The target is a GAF domain-containing protein from Actinomycetes, and its site is a patch of loops and helices beside a strand.

Target sequence: MAGVYRAPLRSRSDDVDPRATLEHALRKGLCGFGQRVRTPTERDRLERRVARFAEVPDGSFVWTRDQDGLYWLGRIAGPYFYADDDDAAAVDLVHVRGCDWLAEPLLEPQVPAAVVATYGRGGRNFQQTHHPSVGQETQRIWDASRSAR

The starting design is a helical minibinder of 94 residues: NPLIDSLAAQLMTLYRAYIALYAEKREPERKIADPDTGEDDKAKYREKLAVIKAQIKFLTDKFKAIRAMFFAAVAEYRRRNGGPSPFDDDVAFF

Structure prediction before any mutation:
């Protein structure tokens, strides 16, 4: 069943500029995460995260927040693949799925409160947002934004 | 409904102005982060960035205020007309 997810869209490595990773994702129509890890524990977690990410239903919504506090909304559109090109490696965005991003971001007041709240707690994990109304709120924003085009 | 139409138009104007300021913020940020930018130029860009950030805060605060008025006006319209409104897509977007 399609759901609503938060995607950090940044490397766990501080050597990678998170603005560059998000810009790459938006330009290429991708959602995902990197492979850079510091410990064996992080590698085990990565393997489980890849498996769960590959199982996310097509049409699921993805929210991400950029470094300026603007929010981007996309929709998963395709199967998991590993991006092995040099550009993907440079921004550490290699575990990916196609993602249909809205062309323009949203201001924080426009974003469902449940989504905004997930960023108040911190964290860099791809995770589902389970609040009862978030699916409907996100669908309405998606439809309204696509119509305004 | 002229009131609701006016509030929606103001919200779209504020949204577009915010997005334009967001785009203007990029060059100062890029120049400040660039190690080739001289310290006198970095100071100039820091001042420019501070002005842009203040403008963004002002627009954000105004957007929230107009949004609250817009939601109240649509809620009143819904009460009078008993159901969905022609403004429901705008409510979802804003």

The site centers on the target segment from E104 to Q110, met by binder helices 1 and 2. Helix 1 also reaches target R19, D68 and L70, while helix 3 lies against target Q110, R140 and S145. All structures here are modeled, and every effect on binding is a prediction drawn from them rather than a measurement. Each round applies swaps to the reference, the best design so far.

In round 1, I19->L/F94->L ranks better and becomes the reference. On helix 1, leucine keeps the contact isoleucine makes with target P105 and also reaches E104. At the binder's tail, L94 grazes target Q110, whereas phenylalanine grazes both P109 and Q110. Broader packing at position 19 may explain the gain, although neither swap is tested alone.

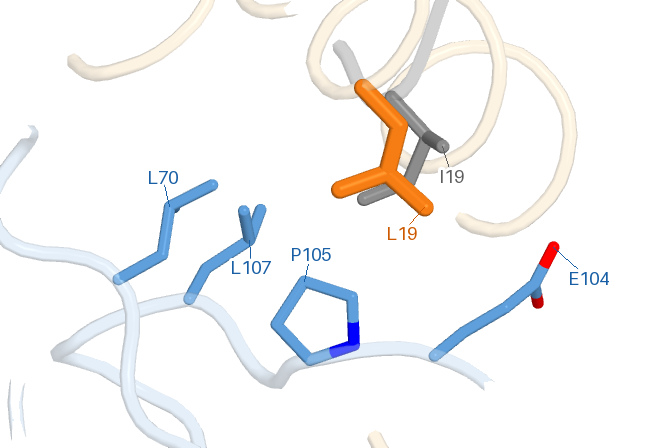
I19->L is shown with the old side chain in gray, the new one in orange, and target L70, E104, P105 and L107 in blue. In every panel, a dashed line is a polar contact in that particular model; the text goes by what most predictions agree on, which may be fewer bonds.

Round 2, K64->V/L94->F, leaves predicted affinity about the same and is not retained. Valine on helix 2 rests on target P109 as lysine does, and F94 again brushes P109 and Q110, while binder R67 stops packing against P109. Lysine's charge may therefore matter little here.

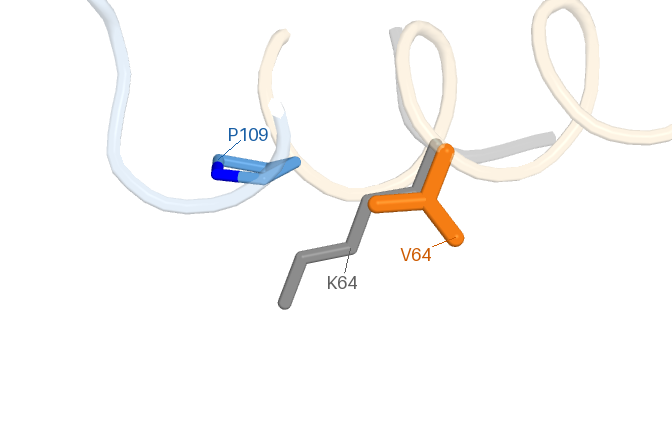
K64->V is shown beside target P109.

The round 3 pair, E29->D/A92->L, ranks far worse. In the reference, binder E29 forms a salt bridge with target R19 while lying near the like-charged D68, and binder A92 sits against target R140. The swaps shorten the acid and enlarge the alanine, but the variant cannot be placed reliably on the target, so no new contacts explain the loss.

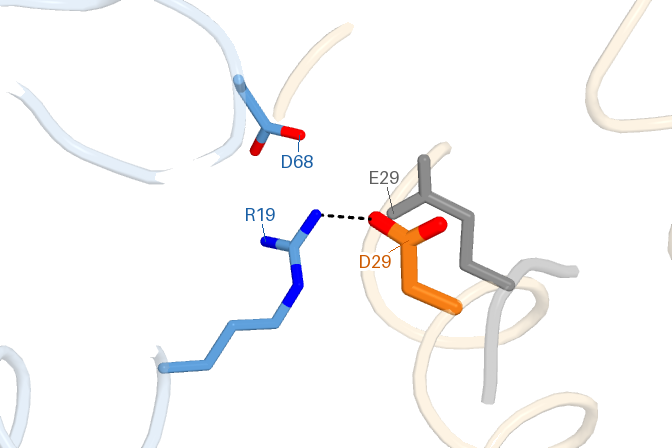
E29->D is shown with target R19 and D68.

With F63->Y/F93->L, round 4 is predicted to bind far more weakly. Tyrosine on helix 2 keeps target L107 and P109 but loses Q110. L93 on helix 3 preserves the backbone hydrogen bond to target Q110 and packs against A144 and S145. Binder Y15, L19 and R67 also lose packing, on target Q110, E104 and P109 respectively, which suggests a disturbed fit across the central segment.

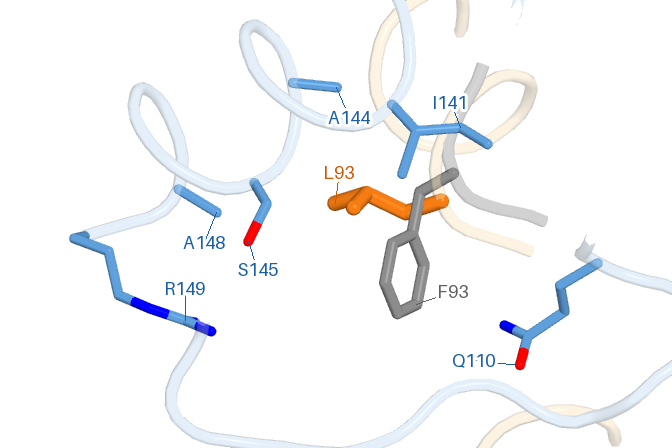
F93->L is shown among target Q110, I141, A144, S145, A148 and R149.

In round 5, E29->W/K64->M is computed to be strongly unfavorable. Tryptophan lies against target R19 but cannot replace glutamate's salt bridge, while methionine keeps lysine's contact with target P109. A bulky ring may suit this charged edge poorly, though the two effects are not separated.

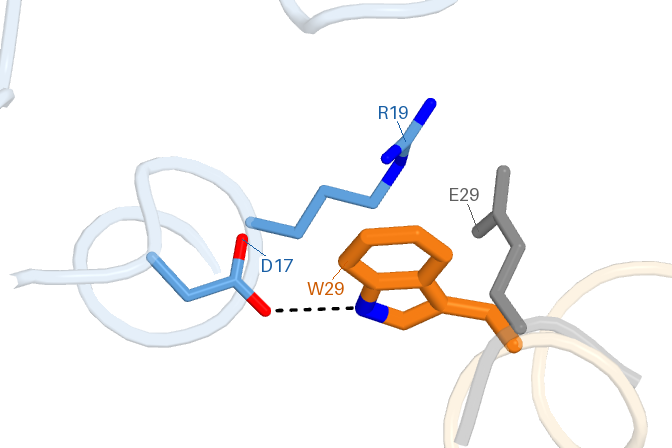
E29->W is shown near target D17 and R19, with the old binder laid onto the new pose.

Predicted affinity is far lower for Y15->K/A92->Y in round 6. Binder Y15 ordinarily hydrogen-bonds to the backbone of target P105 and lays its ring on L107 and Q110. Flexible, charged lysine is unlikely to do both, and tyrosine adds bulk where alanine meets target R140. The model yields no dependable arrangement of the complex, so the cause remains uncertain.

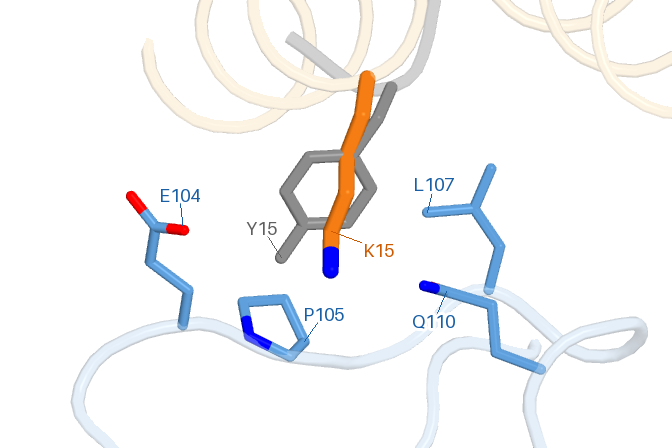
Y15->K is shown with target E104, P105, L107 and Q110.

Round 7 introduces R67->Q/L94->F, which is predicted to bind more tightly and is carried forward. On helix 2, glutamine both touches target P109 and hydrogen-bonds to its backbone, just as arginine does. F94 adds only a faint touch on the same proline. These nearly unchanged contacts do not explain the gain, though they show that the modeled hydrogen bond needs no positive charge.

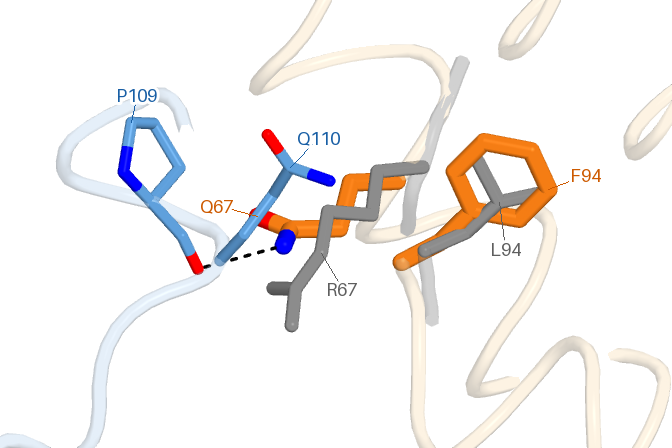
R67->Q/L94->F is shown beside target P109 and Q110.

Q67->R/A92->G ranks worse in round 8. Arginine maintains the contacts with target P109, but glycine only skims target R140, I141 and A144, where alanine packs against R140. Binder Y18 also loses target L70. Removing alanine's methyl group may cost both packing and helix stability, and the return to arginine may contribute.

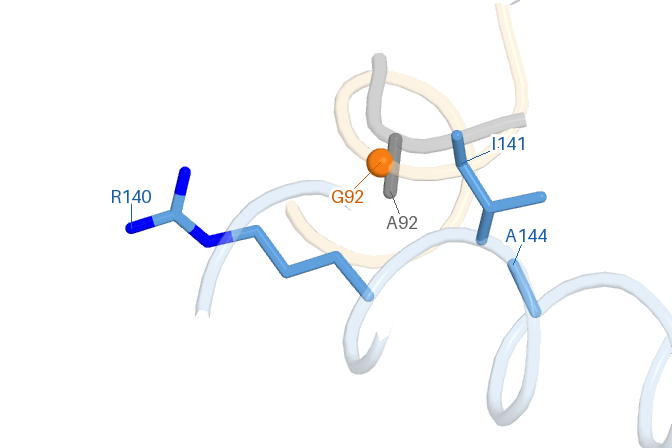
A92->G is shown with target R140, I141 and A144.

In round 9, Y15->M/L19->W is predicted to destabilize the complex greatly. Methionine gives up the hydrogen bond to target P105 and scarcely reaches L107 and Q110. Tryptophan keeps target P105 but not E104. Binder T60 gains a contact with target P109, yet the salt bridge from binder R16 to target E104 disappears, as does the packing of binder F93 on target L106. Helix 1 appears to lose much of its hold on the loop.

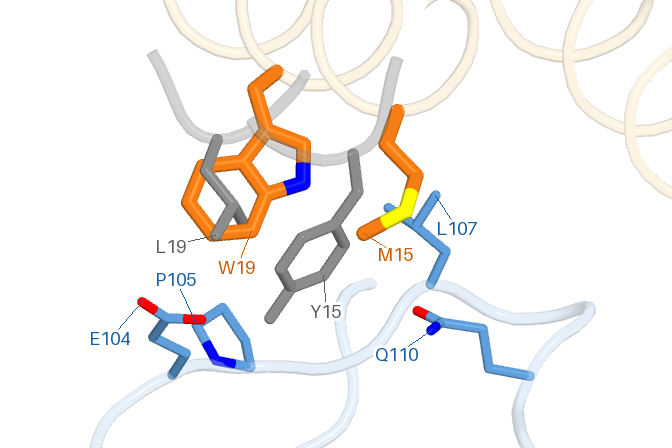
Y15->M/L19->W is shown against target E104, P105, L107 and Q110.

Round 10, E29->D/F93->Y, ranks about level with the reference, which stays unchanged. Aspartate retains the salt bridge with target R19 and remains close to D68. Y93 keeps the backbone hydrogen bond to target Q110 but trades L106 and S145 for R149. Binder Y15 and L19 lose target Q110 and E104 respectively, with no evident net cost.

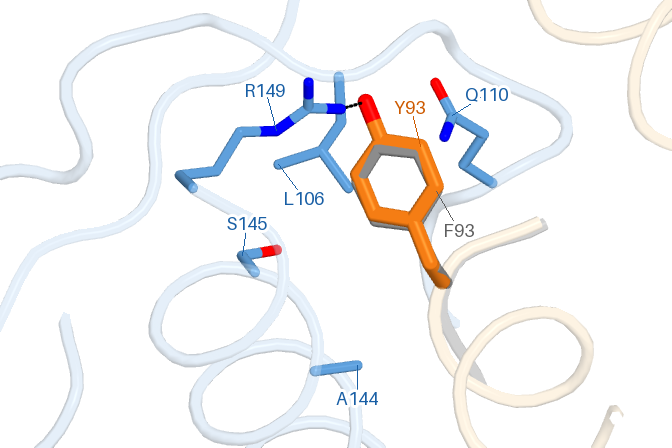
F93->Y is shown among target L106, Q110, A144, S145 and R149.

For Y18->I/E29->D in round 11, predicted affinity is far higher, and the variant becomes the reference. On helix 1, isoleucine keeps tyrosine's contact with target L107 but not with L70. D29 now lacks the bridge to target R19 and is still near D68, while binder L19 loses target E104. Such losses do not account for the gain. Since E29->D brings no improvement in its earlier pairings, a compact aliphatic residue at position 18 is the likelier cause, but this is an inference.

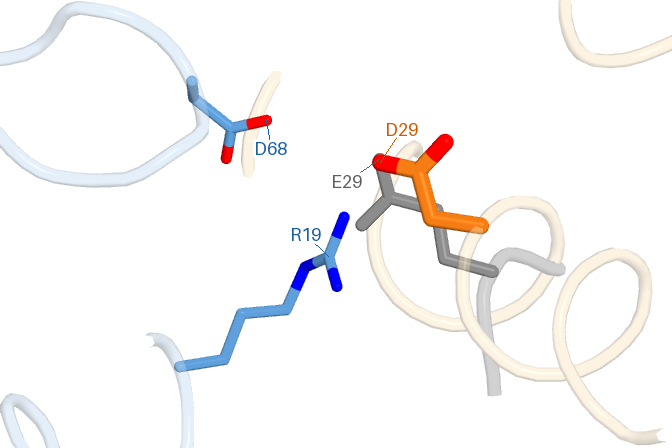
E29->D is shown alongside target R19 and D68.

Y15->Q/A92->V is computed to be unfavorable in round 12. Glutamine still touches target L107 but loses Q110 and the hydrogen bond to P105. Valine adds target I141 to alanine's contact with R140, and binder F93 shifts from target L106 to A144. The result fits a need for tyrosine at position 15, although each replacement of it comes with another swap.

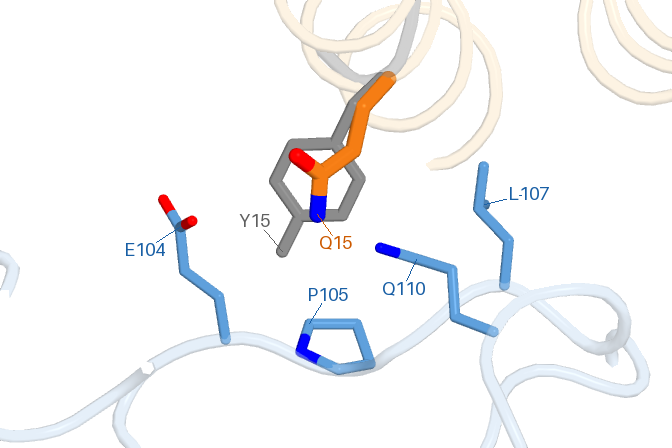
Y15->Q is shown with target E104, P105, L107 and Q110.

The round 13 variant, K25->R/Q67->M, is predicted to bind more weakly. Although arginine keeps the charge on helix 1, it makes only glancing contact with target D68, where lysine forms a salt bridge. Methionine rests on target P109, but its side chain cannot donate glutamine's hydrogen bond. Either lost polar interaction could underlie the decline, as could a new approach of binder R26 to the like-charged target R19.

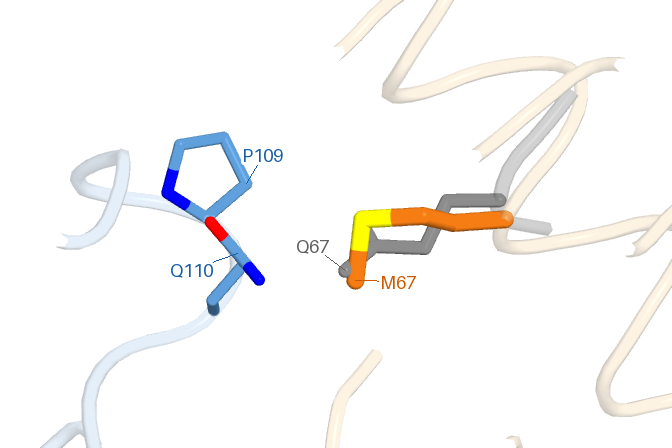
Q67->M is shown beside target P109 and Q110.

In round 14, I18->V/F63->L ranks worse. Valine preserves isoleucine's contact with target L107, whereas L63 reaches only target P109 and leaves L107 and Q110. Reduced coverage at position 63 is the more visible explanation, though both side chains shrink.

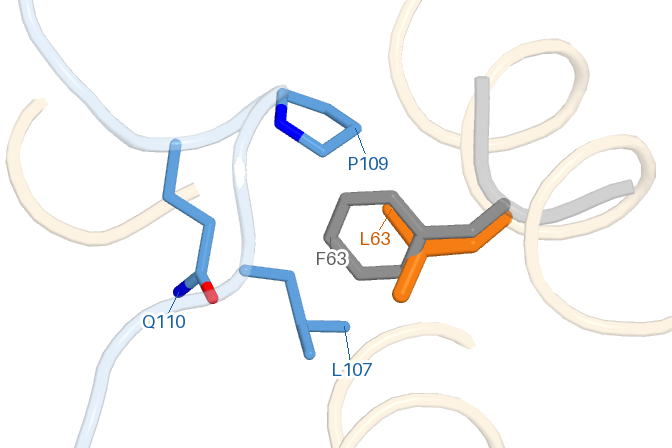
F63->L is shown against target L107, P109 and Q110.

A92->K/F94->K, in round 15, is predicted to destabilize the complex. K92 leaves target R140 and merely grazes Q110, and K94 replaces phenylalanine's light contacts with no persistent ones. Between them, binder F93 loses both target L106 and its backbone hydrogen bond to Q110. Added positive charge near target R140 may displace this end of the binder.

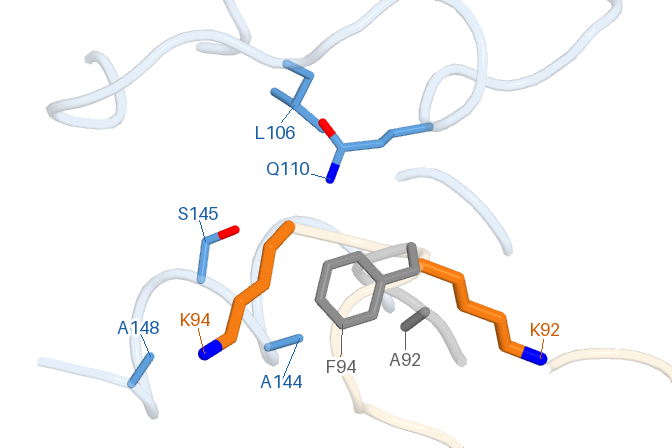
A92->K/F94->K is shown with target L106, Q110, A144, S145 and A148, with the old binder laid onto the new pose.

The best design overall is that of round 11, which differs from the start by Y18->I/I19->L/E29->D/R67->Q. It ranks far better than the start, and its interface is modeled with confidence.

Final sequence: NPLIDSLAAQLMTLYRAILALYAEKREPDRKIADPDTGEDDKAKYREKLAVIKAQIKFLTDKFKAIQAMFFAAVAEYRRRNGGPSPFDDDVAFF

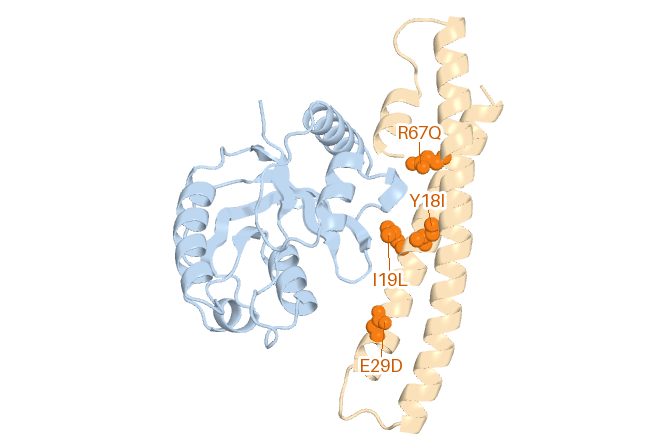
The whole final complex is shown with the target in pale blue, the binder in pale orange, and the side chains that differ from the start as orange spheres.

The predictions favor a binder that covers the target segment from E104 to Q110 and forms hydrogen bonds along it. Binder Y15 and Q67 bond to the backbones of target P105 and P109, and binder F63 spans target L107, P109 and Q110. Binder F93 rests on target L106 and bonds to Q110 through its own backbone. Medium aliphatic side chains suit binder positions 18 and 19, and alanine suits position 92. Around this core, binder R16 and K25 pair with target E104 and D68, and binder Y22 covers target D68 and L70, although positions 16 and 22 are never varied. The salt bridge from binder position 29 appears dispensable.

Because all swaps come in pairs, the cautions are tentative. The predictions disfavor replacing binder Y15 or F63, removing the hydrogen-bond donor at 67, placing tryptophan at 19 or 29, and putting glycine or a bulky or positively charged residue at 92.